Variants of a minibinder against chemotaxis protein CheW

The target is chemotaxis protein CheW: MENNVNTISKQYIITKFNNEQFGINIKYVQNIVRMQRITRVPKAPSYIQGVINLRGDIIPVMSLRDKFGLEKDEYTDKTRIIIVELEDSNVGLIVDEVKEVIQLNTDLIEKVNQDSTNDKSHYLSGIGKYGEELISLLNLKNIIDEKENI

The starting minibinder is: SRNYEIIAPLRFAREVVALDNVLDEIKRDQGGREKIDLFDQRDPARGIFRLRLTMNPGLIDTLYRRLRRDAINKYELPEAEADEFVELLRRGIQ

A model of the two together, with the target as the first chain:
């Protein structure tokens, strides 16, 4: 059996929303925090729920469900805000729950073409196989960028 | 409820998420009345998590037992690694 130390792999936080499993590359993650009061921002896009104050930093928080065109968020004790940093900006991503952290061999990640008529595919960077499960890996740049393909 | 600060190496990322989930289980078992919280802060430059745990001291032994159980049985982590993480919690909580 080969030693996994010699295999290129990446760690992903496995989250759930809408009964589907999604992976976020842990290198972008700054914090995982429990739900707190979100201050609404007037006239923001619907997927921006507002802002939170995280130890003095004002951080915008967005709904991944809304971004994917899914049913409205229903916050529970399992709801988490995952703070990610991309290009010197911090954004909070609301997820229904955080399940675990896994390590994925890059050989087990199948890239996703972004030219599909399925709007969901341009928010994904790949599909990872983990045991018997398929994990949709999020493309954070496309999710956070207001100019992502319409 | 008391506040505890715990430092753990980044290699325990799986146990930190397991800890968060066990805290939810304990809070549910207490009827949601207990103030239980976990704030994690990843510090890649130092290779650590900075964790701030809020919990009733009377529930700490329950936490150790359930975390070890779930780390081994639910998440299938090595027993020695789970024991090492629980010991890190014990030291930080003292």
């Amino acid at each position: 059996m080969e030693n996994n130390v010699n295999t290129i792999s990446k760690q992903y936080i496995i989250t759930k929303f809408n009964n589907e499993q999604f992976g976020i590359n842990i290198k972008y993650v700054q914090n995982i925090v429990r739900m707190q009061r979100i201050t609404r921002v007037p006239k923001a896009p619907s997927y921006i729920q507002g802002v939170i104050n995280l130890r003095g930093d004002i951080i915008p928080v967005m709904s991944l469900r809304d971004k994917f065109g899914l049913e409205k968020d229903e916050y529970t004790d399992k709801t988490r805000i995952i703070i990610v940093e991309l290009e010197d900006s911090n954004v909070g991503l609301i997820v229904d729950e955080v399940k675990e952290v896994i390590q994925l061999n890059t050989d087990l990640i199948e890239k996703v073409n972004q030219d599909s008529t399925n709007d969901k595919s341009h928010y994904l960077s790949g599909i990872g196989k983990y045991g018997e499960e398929l994990i949709s890996l999020l493309n954070l740049k496309n999710i956070i960028d207001e100019k992502e393909n319409i | 409820s008391r506040n505890y600060e715990i430092i753990a190496p980044l290699r325990f990322a799986r146990e930190v998420v397991a800890l968060d989930n066990v805290l939810d289980e304990i809070k549910r078992d207490q009827g949601g009345r207990e103030k239980i919280d976990l704030f994690d802060q990843r510090d890649p430059a130092r290779g650590i998590f900075r964790l701030r745990l809020t919990m009733n001291p009377g529930l700490i032994d329950t936490l150790y037992r359930r975390l070890r159980r779930d780390a081994i049985n639910k998440y299938e982590l090595p027993e020695a690694e789970a024991d090492e993480f629980v010991e890190l919690l014990r030291r930080g909580i003292q």

All structures and all shifts in binding described here are computed predictions, and none has been checked by experiment.

What does p.Asp40Arg do in the binder's second strand, where Asp40 lies against target Ile32 and hydrogen-bonds with its backbone and with target Asn31? The variant is predicted to bind far more weakly, and the starting design remains the baseline. It cannot be placed on CheW with confidence, so its contacts are unknown. A long, positive side chain may fit poorly so near the target's strand.

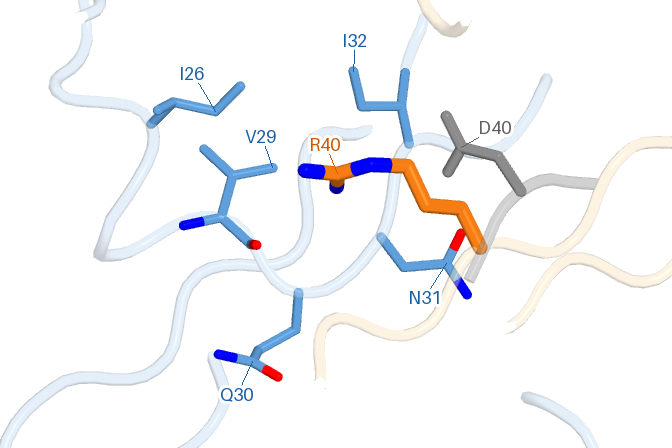
Binder p.Asp40Arg is shown with the old side chain in gray, the new one in orange, and target residues including Asn31 and Ile32 in blue. The close-ups each come from a single predicted structure, whose polar contacts are dashed; the text follows the consensus of the predictions, so the two can differ.

How does p.Ile36Arg fare in a binder loop where isoleucine only grazes target Arg34? It is strongly disfavored by the calculation and is set aside. No reliable bound arrangement emerges, though repulsion between the added positive charge and target Arg34 is a plausible cause.

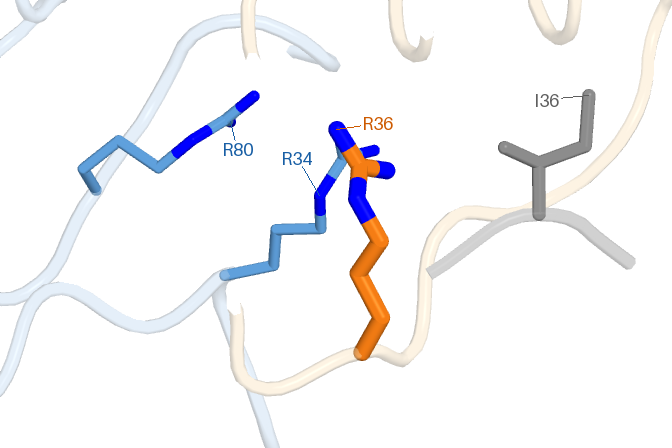
Binder p.Ile36Arg is overlaid on the baseline's pose, beside target Arg34 and Arg80.

What follows from p.Asp37Pro, which replaces a second-strand aspartate that forms a salt bridge with target Arg34? The result is a large predicted loss, and the baseline stands. The variant's position on the target is uncertain. Proline lacks a backbone amide hydrogen and restricts the chain's shape, so it may distort the strand as well as removing the charge.

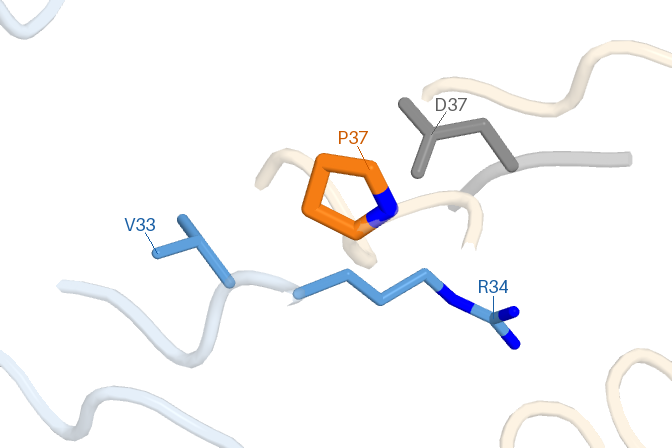
Binder p.Asp37Pro is superimposed on the baseline's pose, with target Val33 and Arg34.

What happens with p.Phe39Glu, where the second strand's phenylalanine rests against target Val33, Leu54 and Arg55? This variant is predicted to bind far more tightly and becomes the baseline. Glu39 still touches target Val33, and adds a hydrogen bond to target Asn31 and a salt bridge with target Arg55. Next door, binder Asp40 trades its backbone hydrogen bond to target Asn31 for backbone pairing with target Ile32. A carboxylate probably suits this polar, positively charged patch better than an aromatic ring, and may help the strands line up.

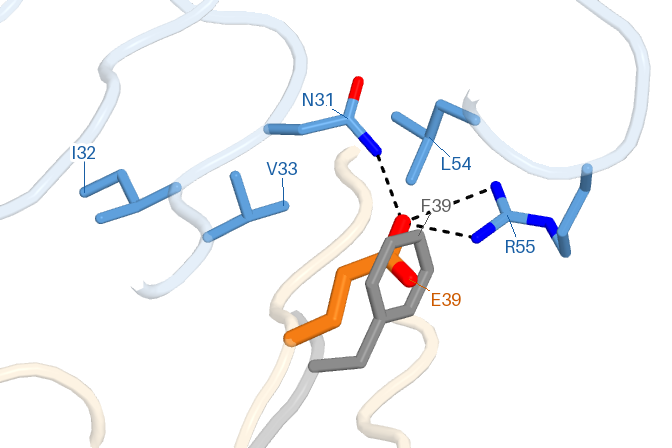
Binder p.Phe39Glu appears among target Asn31, Ile32, Val33, Leu54 and Arg55.

What is the effect of p.Arg52Glu in the third strand, where the binder's arginine sits against the like-charged target Arg55? The variant underperforms the baseline in silico, so Arg52 stays. Glu52 does form a salt bridge with target Arg55, which leaves the loss unexplained by the contacts. One possibility is that binder Glu39 already serves that arginine and another acid competes with it.

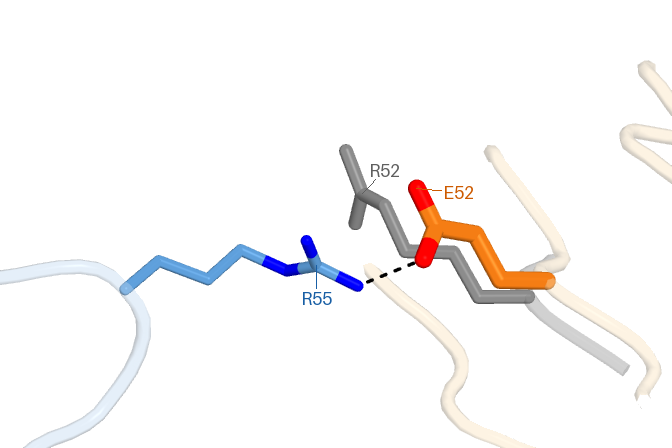
Binder p.Arg52Glu is drawn next to target Arg55.

How does the calculation treat p.Arg28Leu, at a first-helix position where arginine just brushes target Lys78? The variant is expected to be a stronger binder, and Leu28 joins Glu39 in the baseline. The leucine makes no lasting contact with CheW. The benefit may come from removing a positive charge near the target's lysine, or from an effect on the binder's own helix.

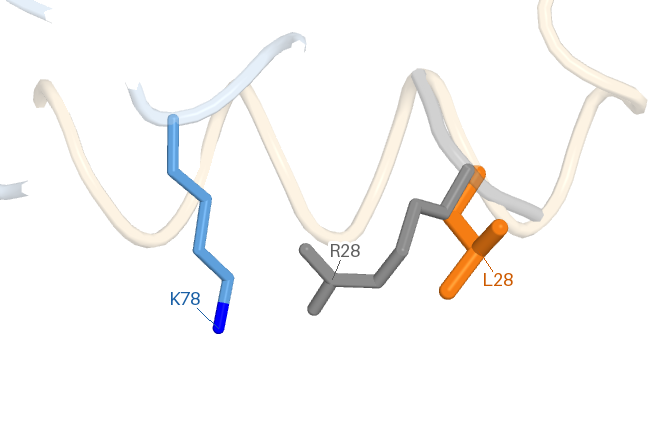
Binder p.Arg28Leu is shown with target Lys78.

What comes of p.Val17Phe in the first helix, where valine nestles against target Val98, Glu100 and Val101? Binding is predicted to be much weaker, and valine is retained. Phe17 touches target Val98, Lys99 and Glu100 but not Val101. Binder Asn21 loses its hydrogen bonds to the backbone of target Val98 and Lys99, and binder Gln41 loses its hydrogen bond to target Arg55. The ring seems too bulky for the site and probably shifts the binder on the target.

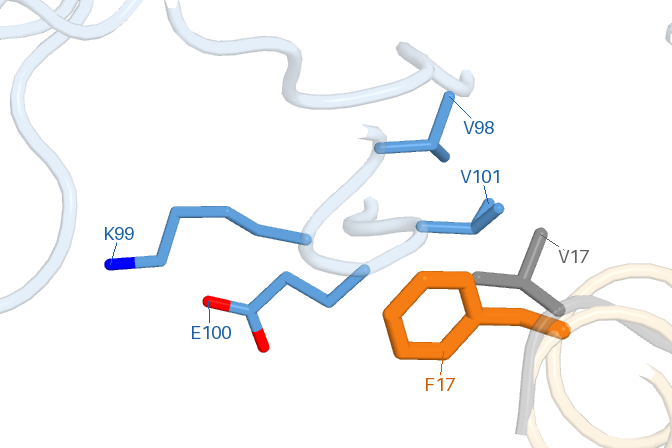
Binder p.Val17Phe faces target Val98, Lys99, Glu100 and Val101.

What about p.Asp40Ile, now that the binder's aspartate touches target Ile32, pairs with it backbone to backbone, and makes a further hydrogen bond to its main chain? The replacement is favored by the calculation and is carried forward with Leu28 and Glu39. Ile40 gives up that further bond but preserves the backbone pairing and the contact with target Ile32. Binder Arg42 now also reaches target Lys27 and hydrogen-bonds to its backbone. Isoleucine is branched, nonpolar and comfortable in strands, so it likely matches this spot better than either aspartate or arginine.

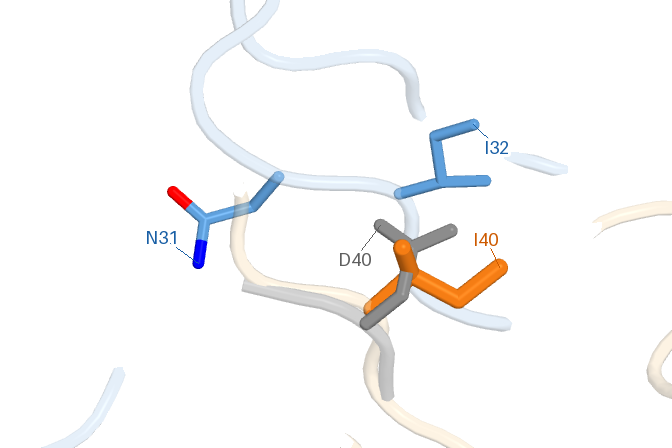
Binder p.Asp40Ile lies alongside target Asn31 and Ile32.

How does p.Asn21Asp compare, given that this first-helix asparagine hydrogen-bonds to the backbone of target Val98 and Lys99? Predicted binding is about the same, and the baseline keeps asparagine. Asp21 has no persistent target contact, consistent with a carboxylate being unable to donate hydrogen bonds as an amide does. Those bonds apparently contribute little on balance, which suggests that their loss alone does not account for the p.Val17Phe result.

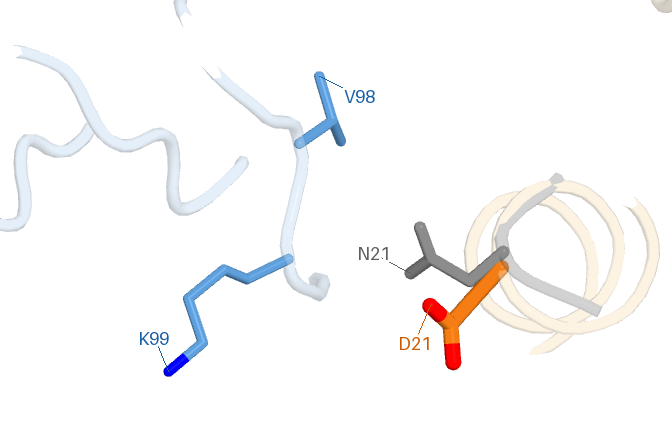
Binder p.Asn21Asp is seen with target Val98 and Lys99.

What does p.Glu39Asp do at the second-strand position that engages target Asn31, Val33 and Arg55? The calculation finds little difference, so Glu39 remains. Asp39 makes the same hydrogen bond to target Asn31, contact with Val33 and salt bridge with Arg55, while binder Gln41 comes to rest against target Asn31. Negative charge appears to matter more here than the exact length of the side chain.

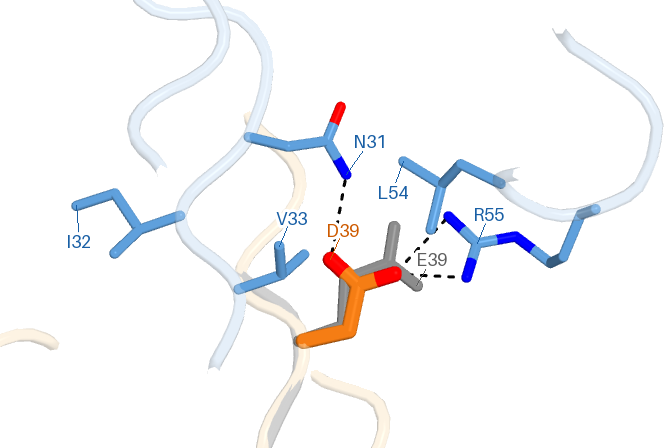
Binder p.Glu39Asp is displayed with target residues including Asn31, Val33 and Arg55.

Where does p.Asp37Trp lead, with this second-strand aspartate only skimming target Arg34 in the current baseline? The variant performs about equally in silico and is not adopted. Trp37 lies against target Arg34, as aromatic rings often do with arginine. Since the acid is dispensable in this setting, the predicted loss with proline more likely reflects backbone geometry, although that comparison uses a different baseline.

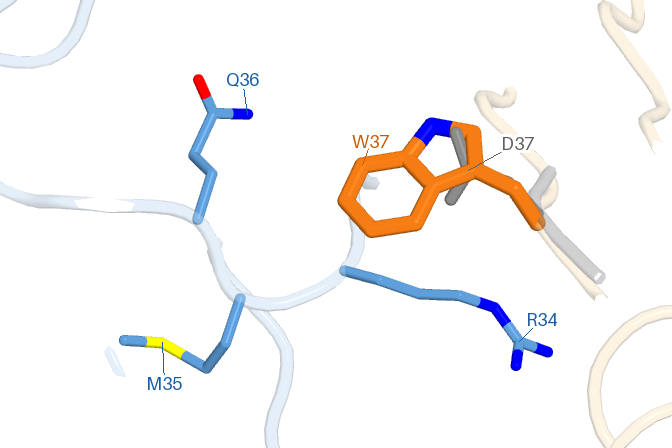
Binder p.Asp37Trp is pictured with target Arg34, Met35 and Gln36.

What results from p.Ala13Glu, where a small first-helix residue touches target Val101? No clear change in binding is predicted, and alanine stays. Glu13 keeps that contact, extends to target Gln11 and Ile26, and hydrogen-bonds to Gln11. Meanwhile binder Arg42 loses its hydrogen bond to the backbone of target Val29. The added contacts may be offset by that loss, or by the cost of partly shielding a charge from water.

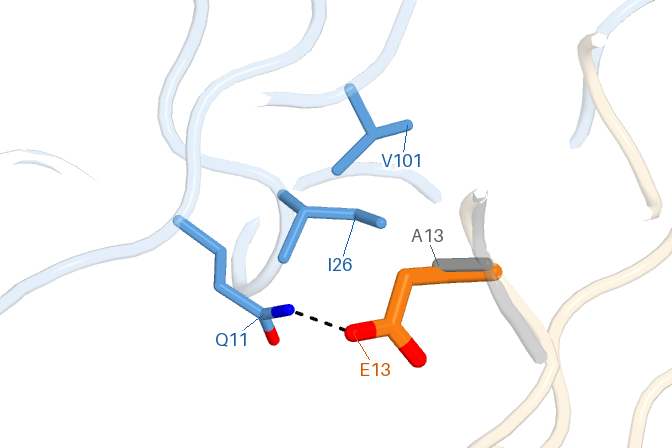
Binder p.Ala13Glu is shown near target Gln11, Ile26 and Val101.

How does p.Pro78Ser play out in a binder loop where proline has no regular contact with CheW? The variant is expected to bind about as well as the baseline, which is unchanged. Serine does not engage the target either, so the position is probably too remote for this replacement to matter.

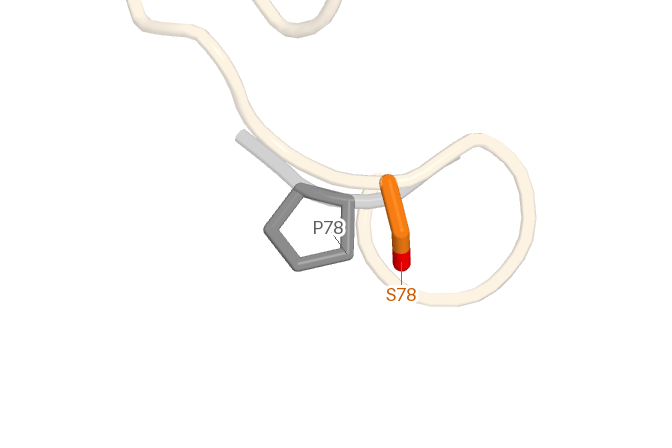
Binder p.Pro78Ser is shown with no target residue close enough to draw.

What happens when p.Arg52Tyr replaces the third-strand arginine that sits against target Arg55? The calculation favors neither version, and Arg52 is kept. Tyr52 maintains the contact with target Arg55 without the like charge. Because neither a neutral nor an acidic residue brings a predicted gain, repulsion between these arginines seems to cost little.

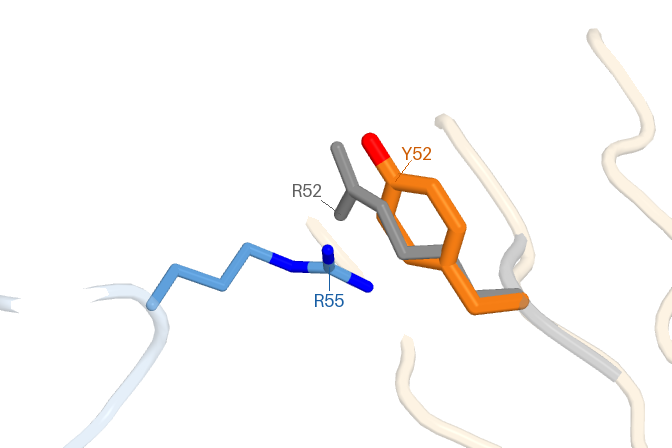
Binder p.Arg52Tyr appears beside target Arg55.

What is the effect of p.Asp24Tyr in the first helix, where aspartate forms salt bridges with target Arg34 and Arg80? Predicted binding holds roughly level, and the baseline is retained. Tyr24 loses the salt bridges and instead leans on target Asp77 and Lys78. Contact with this loop may make up for the missing charge pairing.

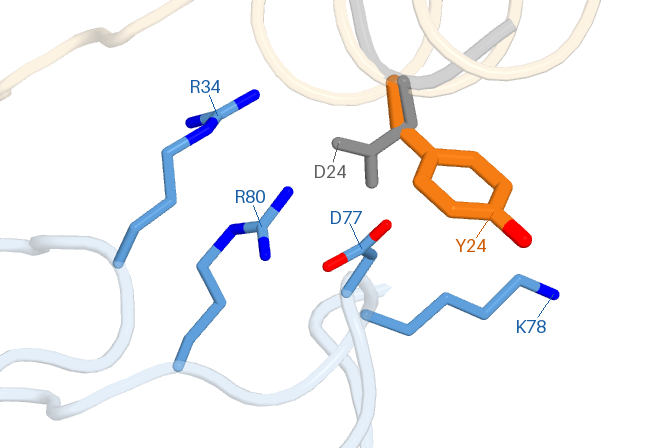
Binder p.Asp24Tyr is drawn with target Arg34, Asp77, Lys78 and Arg80.

How does p.Asp24Gln fare in place of the same aspartate and its salt bridges to target Arg34 and Arg80? It too is about even with the baseline in silico, so Asp24 stays. Gln24 touches target Asp77 and Lys78 and hydrogen-bonds to target Arg80. The position seems able to engage this surface in several ways of similar value.

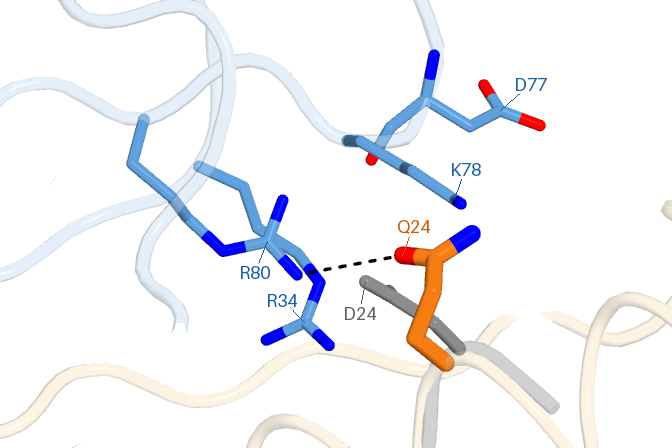
Binder p.Asp24Gln sits among target Arg34, Asp77, Lys78 and Arg80.

Which design ranks best overall? It is the variant carrying p.Arg28Leu + p.Phe39Glu + p.Asp40Ile, which has a confidently modelled interface and is predicted to bind far more tightly than the start.

Its sequence is: SRNYEIIAPLRFAREVVALDNVLDEIKLDQGGREKIDLEIQRDPARGIFRLRLTMNPGLIDTLYRRLRRDAINKYELPEAEADEFVELLRRGIQ

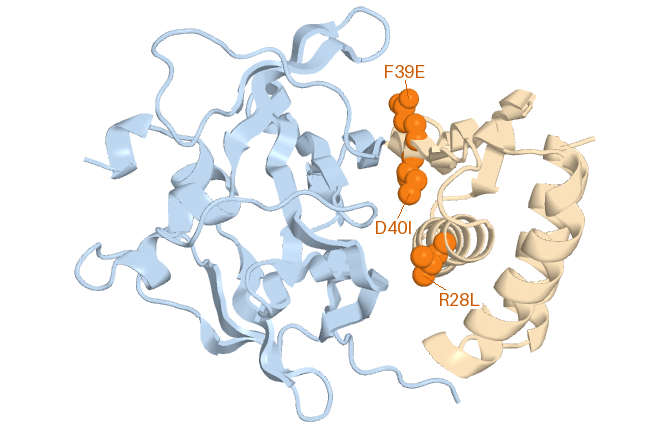
The whole final complex shows CheW in pale blue and the binder in pale orange, with the side chains that differ from the start as orange spheres.

What does CheW want from a binder? The predictions favor a second strand that pairs with the target's backbone, through binder Ile40 with target Ile32 and binder Arg42 with target Gln30, while Arg42 also reaches target Ile26, Lys27 and Val29. On that strand they favor a branched, nonpolar residue at position 40 and an acid of either length at position 39, facing target Asn31 and Arg55.

In the binder's first helix, they favor a compact nonpolar residue at position 17 against target Val98, Glu100 and Val101, and leucine over arginine at position 28. Binder Arg14 and Tyr75 touch the same target strand as Val17, and binder Asp20 pairs with target Arg34 and Arg80, but no variant tests these residues. Binder positions 13, 21, 24 and 78 tolerate the replacements tried, and positions 37 and 52 accept an aromatic ring.

The predictions disfavor arginine at binder positions 36 and 40, proline at 37, a bulky ring at 17, and glutamate at 52 when Glu39 is present, even though it forms a salt bridge.